# A minibinder at the surface of THEM4

The target was the acyl-coenzyme A thioesterase THEM4 from Bacillota.

Target sequence: MEKVYIQQRLHDFINRRLQAQNTINAMMEMRVLSININKKQVILQFPVQKWQLNPAGHMHGGMLSTAMDITMGCASYIFSDASFTPTIQMSVNFDKGIAEHETLVIEGYCDHVGSRIVQARAIAHFSDSNALVATANGSYAVNHRQN

Starting binder sequence: GPKKLKLLLLGKEIPDPKDGSDTVILSHQHVAEVPIGDEISEETKAEARAEAEKEFKKAEEYLRR

Structure prediction before any mutation:
Amino acid sequence: MEKVYIQQRLHDFINRRLQAQNTINAMMEMRVLSININKKQVILQFPVQKWQLNPAGHMHGGMLSTAMDITMGCASYIFSDASFTPTIQMSVNFDKGIAEHETLVIEGYCDHVGSRIVQARAIAHFSDSNALVATANGSYAVNHRQN
Amino acid sequence: GPKKLKLLLLGKEIPDPKDGSDTVILSHQHVAEVPIGDEISEETKAEARAEAEKEFKKAEEYLRR
């Protein structure tokens, strides 16, 4: 029951965002990889796209931060009872550049699911080498509002 | 006519390769547009499952690293 509920919340999260044309969430082209309820973990994948690159041919830090934010927001949503989980704050540490045609894999975790705030973290790797790209932490509001 | 693109969420339960806890590997499959109210054919579902199995294998490889 809990597993089915969390999977349905994940489907709703992904589907709503992929279908919201002309939004940054849709343009990022997220794909799910897995969930693990015991770890309060969701793993998402993001193709690195040409429009996201800086002049040196690496994914712009803002675009990487966007993917980290989506992933932590996703974890915060699916593992809470929130209607939506807007970002309160986020910090990202960038370790390596990632280029076009590579795939970014981001593991999102909820460290604490409070009644008003979720404390989350994320770790980003290259898909093919599993080398570290970035780490993040953030806080997400638990809002109970229908739109 | 009134058609809708269907998004299927397909899953495979495995023990986490590192600690044995329950992991669900997931894949989103876009299927052909169907008239609203119609069911997705068994052939289309089977094709979606075949594509999802390719993604499951890649995900399992990632999780084992």

All structures and effects described here were predicted by computer, and no binding was measured.

## The first and second strands

The first trial made Leu7Thr in the binder's first strand, and predicted binding was essentially unchanged. Leucine had packed against the target's helical residues His11 and Asn15, whereas threonine hydrogen-bonded to Asn15. The polar contact, with small adjustments elsewhere, may have offset the lost packing. The starting design was kept.

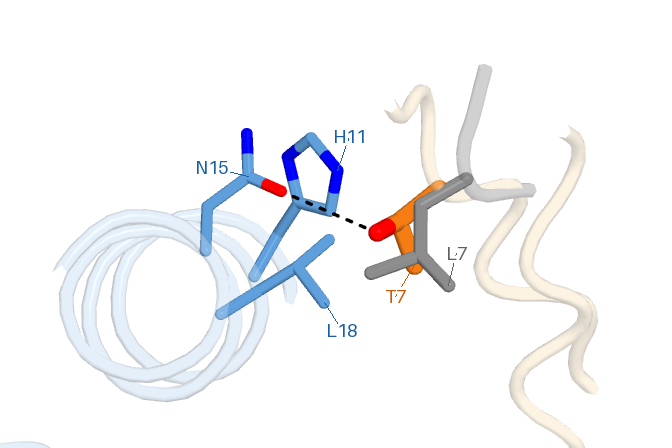
Leu7Thr near target His11, Asn15 and Leu18, with the old side chain gray, the new one orange and the target's residues blue. Dashes in these pictures mark polar contacts in a single prediction; some don't hold up in repeat predictions, and the text doesn't count them.

With Leu9His, farther along that strand, predicted binding was much weaker. Leucine had rested against target His11, but the variant could not be placed reliably on the target. A polar ring may be a poor substitute for an aliphatic side chain here. The mutation was dropped.

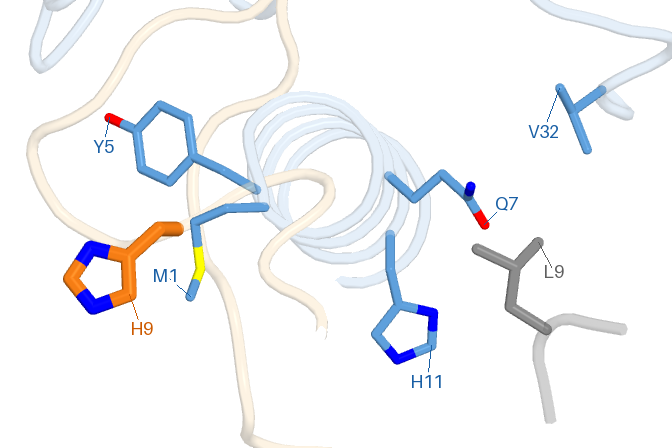
Leu9His laid onto the earlier design's pose, with target Gln7, His11 and Val32 among the residues drawn.

Leu5Phe and Leu26Lys together greatly reduced predicted binding and were discarded. In the first strand, Leu5 had only grazed target Gln19; phenylalanine packed against Leu18 and Gln21 and made a backbone hydrogen bond to Gln19. In the second, Leu26 had lain against target Val32, Ser34 and Ile35 and paired its backbone with Leu33; lysine kept almost none of this. A charge beside that largely nonpolar surface was the likelier cause, although the mutations were not separated.

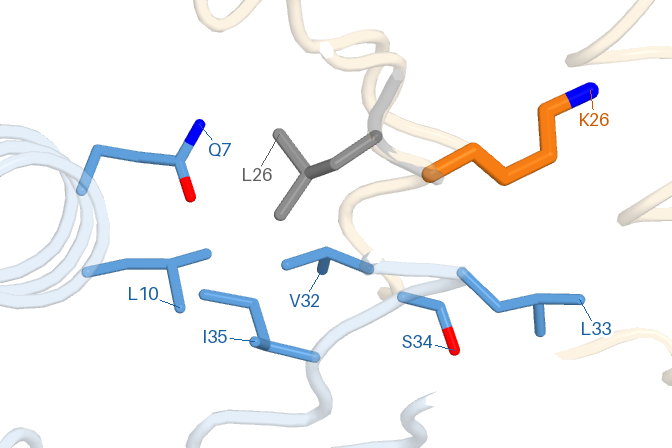
Leu26Lys beside target Val32, Leu33, Ser34 and Ile35.

Lys12Arg, in the first strand, improved predicted binding. Neither positively charged residue made lasting contact with the target. Binder Leu7 gained a backbone hydrogen bond to target His11 while some packing was lost elsewhere, so the contacts offered no clear explanation. This variant became the best design so far.

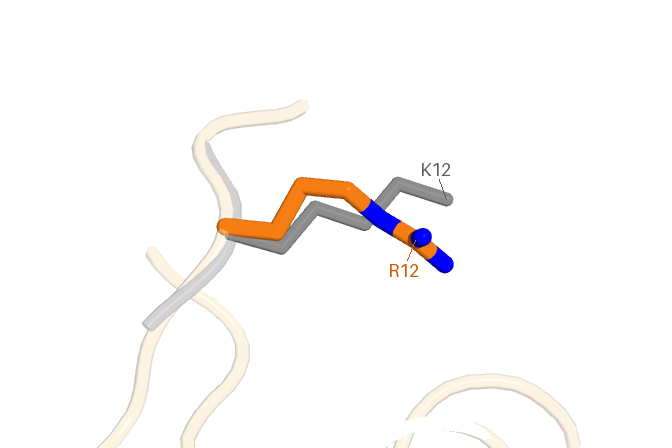
Lys12Arg, with no target residue near enough to be drawn.

## The helix, strands and loops

Predicted binding was about the same after Glu55Asp in the binder's helix, and the mutation was not adopted. Glutamate had formed a salt bridge with target Arg31, which the shorter aspartate did not maintain. That ion pair apparently contributed little, as is common where water competes for both charges.

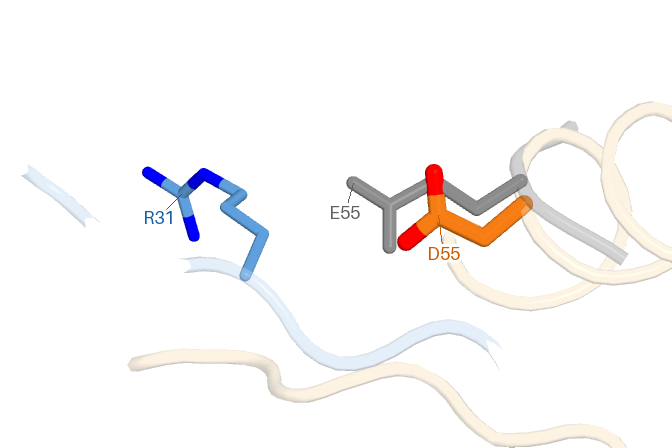
Glu55Asp near target Arg31.

Leu26Asp made predicted binding far weaker. Leucine's packing and its backbone pairing with target Leu33 gave way to faint contact with Leu33 and Ser34. Since both charges had now fared badly here, the cost of stripping water from a charged group was a plausible cause. Leucine stayed.

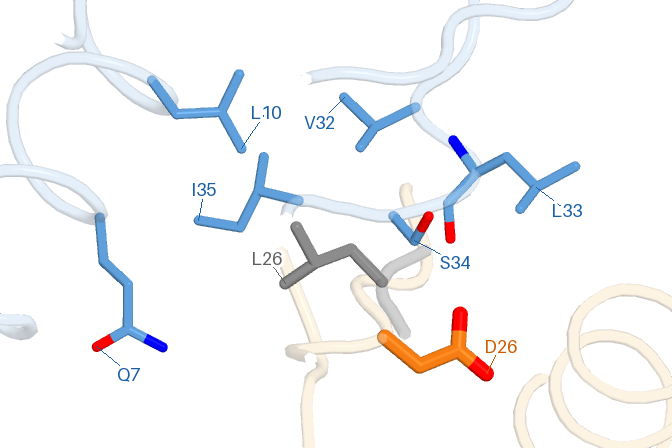
Leu26Asp beside target Val32, Leu33, Ser34 and Ile35.

The next trial combined Leu7Ala with the loop mutation Asp22Glu, and predicted binding was sharply reduced. Alanine lost leucine's packing against target His11, Ile14 and Asn15, along with the backbone hydrogen bond to His11. Glutamate traded a backbone hydrogen bond to target Asn36 for packing and a salt bridge with Lys3. A methyl group was probably too small to cover the target helix, but either mutation could have contributed, and neither was kept.

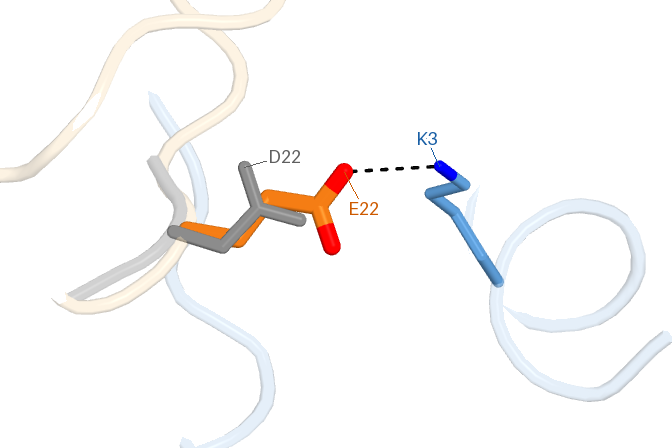
Asp22Glu near target Lys3.

At the binder's C-terminus, Arg65Thr left predicted binding roughly unchanged. Arginine had hydrogen-bonded to the backbone of target Ser127 and packed against Asp128 and Ser129; threonine hydrogen-bonded to Asn130 instead. This target loop seemed to accept either polar partner, and arginine was retained.

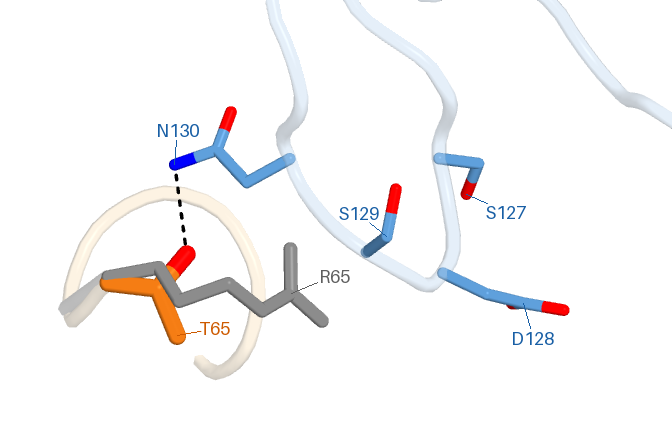
Arg65Thr beside the target loop of Ser127, Asp128, Ser129 and Asn130.

Predicted binding was stronger with Leu26Ile, which became the best design so far. Isoleucine gave up leucine's packing and backbone pairing and only brushed target Leu33 and Ser34. Meanwhile, binder Leu5 packed against target Leu18, and binder Asp22 hydrogen-bonded to Asn36 and Asn38, although binder Asp19 lost its salt bridge with Lys39.

In this design, the backbone pairing with target Leu33 belonged to binder Ser27, suggesting that the strand had slipped by one residue. Lysine and aspartate had made equally little contact at position 26, so lost contact alone could not explain the outcomes. Isoleucine, which is nonpolar and β-branched, may have stabilized the strand in a way the charged residues could not.

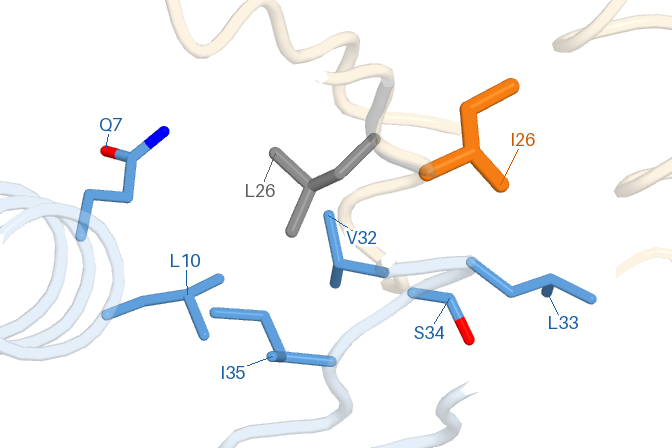
Leu26Ile beside target Val32, Leu33, Ser34 and Ile35.

## Around the loop between the strands

Asp22Leu reduced predicted binding and was set aside. Aspartate's hydrogen bonds to target Asn36 and Asn38 were replaced by a backbone bond to Asn36, and the binder shifted on the target. Its loop regained the salt bridge with target Lys39, but its first strand lost contacts with His11, Leu18 and Gln19. A small polar side chain may have helped hold the binder in position.

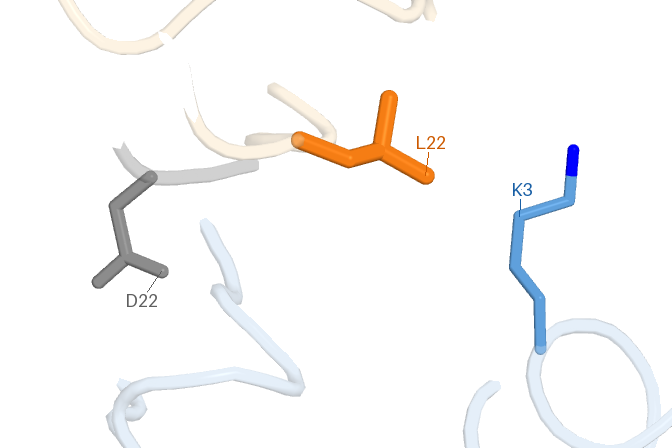
Asp22Leu near target Lys3, with the old binder laid onto the new pose.

When Leu5His was paired with Asp22Tyr, predicted binding was weaker. Histidine preserved the packing against target Leu18 and the backbone hydrogen bond to Gln19. Tyrosine lost aspartate's bonds to target Asn36 and Asn38 and made a backbone hydrogen bond to Lys3, while other binder residues picked up Asn36. The result fitted a preference for aspartate at position 22 without isolating it, and the pair was not carried forward.

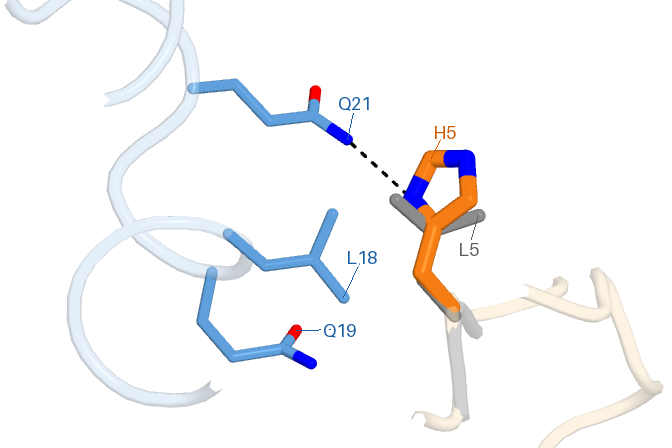
Leu5His beside target Leu18, Gln19 and Gln21.

## The second strand and the helix

Ser27Asp with Leu63Pro greatly weakened predicted binding, and both were dropped. Serine had packed against target Val32 and paired its backbone with Leu33, while Leu63 had packed against Leu33 from the binder's helix. No dependable binding arrangement emerged for the variant. A charge near nonpolar residues or a helix-disrupting proline could each have been responsible.

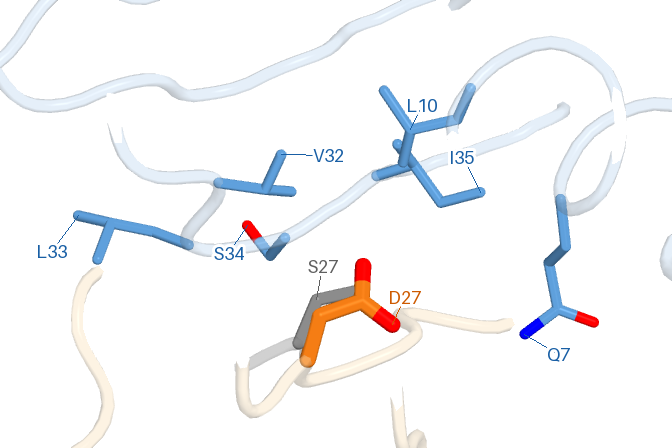
Ser27Asp near target Leu10, Val32, Leu33 and Ile35.

Asp16Asn with Ser27Phe strengthened predicted binding, giving a new best design so far. Loop position 16 remained on the fringe of target Asn36 and Lys39. Phenylalanine kept the backbone pairing with target Leu33 and extended serine's packing from Val32 alone to Gln7, Leu10, Ser34 and Ile35 as well. The ring probably filled space between the target's helix and strand, although neither mutation was tried alone.

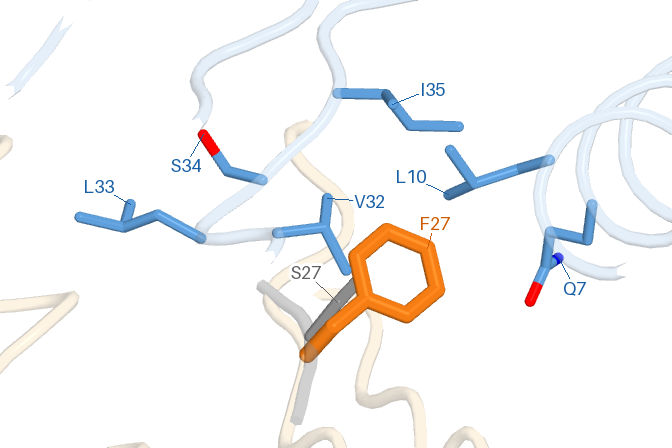
Ser27Phe among target Gln7, Leu10, Val32, Ser34 and Ile35.

Phe27Tyr left predicted binding essentially unchanged. Tyrosine preserved the backbone pairing and most of the packing, and hydrogen-bonded to target Gln7 where phenylalanine had packed against it. The shared ring appeared to matter more than the hydroxyl, and phenylalanine stayed.

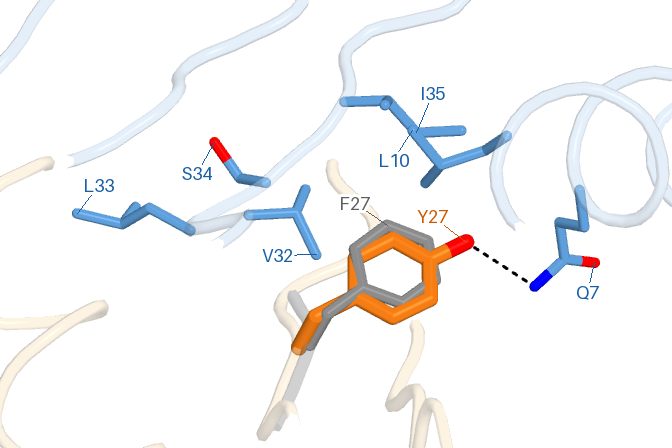
Phe27Tyr among target Gln7, Leu10, Val32, Ser34 and Ile35.

After Lys54Glu in the helix, predicted binding was about the same. Neither residue engaged the target consistently, which probably explained why the charge reversal was tolerated. It was not adopted.

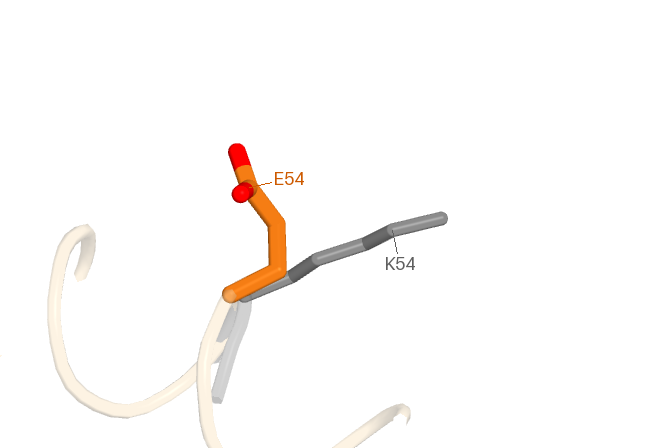
Lys54Glu, with no target residue within drawing range.

Ile25Lys, in the second strand, had little effect on predicted binding and was not kept. Isoleucine had packed against target Gln7 and Ile35. Lysine lost the Ile35 packing but retained the backbone pairing with it, and both packed against and hydrogen-bonded to Gln7. The backbone may have mattered more here than the side chain.

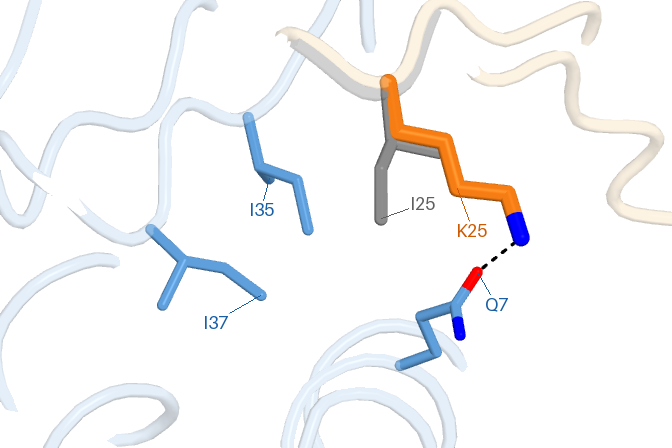
Ile25Lys near target Gln7, Ile35 and Ile37.

## The whole interface

The best design overall carried Lys12Arg, Asp16Asn, Leu26Ile and Ser27Phe. Its interface was modelled with confidence, and its predicted binding was much stronger than that of the starting design.

Final binder sequence: GPKKLKLLLLGREIPNPKDGSDTVIIFHQHVAEVPIGDEISEETKAEARAEAEKEFKKAEEYLRR

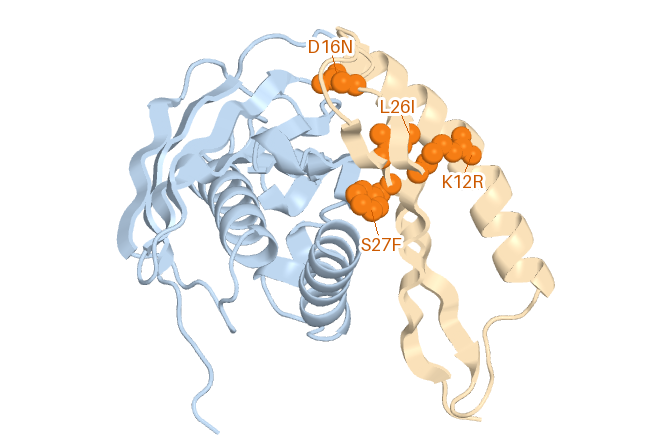
The final complex, with the target pale blue, the binder pale orange and the side chains that differ from the start shown as orange spheres.

The predictions favored a binder strand paired with the target's backbone at Leu33 and Ile35, through binder positions 27 and 25. They favored an aromatic ring at 27, reaching target Leu10, Val32 and Ile35, and a nonpolar residue at 26, preferably isoleucine. Binder leucines 5, 7 and 9 covered the target helix from Leu10 to Leu18, with threonine tolerated at 7. Aspartate was preferred at 22, near target Asn36, as was arginine at 12, for unclear reasons. Binder Ala59, Tyr62 and Leu63 covered target Leu33, though none was tested alone, while positions 25, 54, 55 and 65 accepted the substitutions tried.

The predictions argued against histidine at binder position 9, a charge at 26 and a bulky replacement at 22. Alanine at 7, glutamate at 22, aspartate at 27 and proline at 63 also warranted caution, although each was seen only alongside another mutation.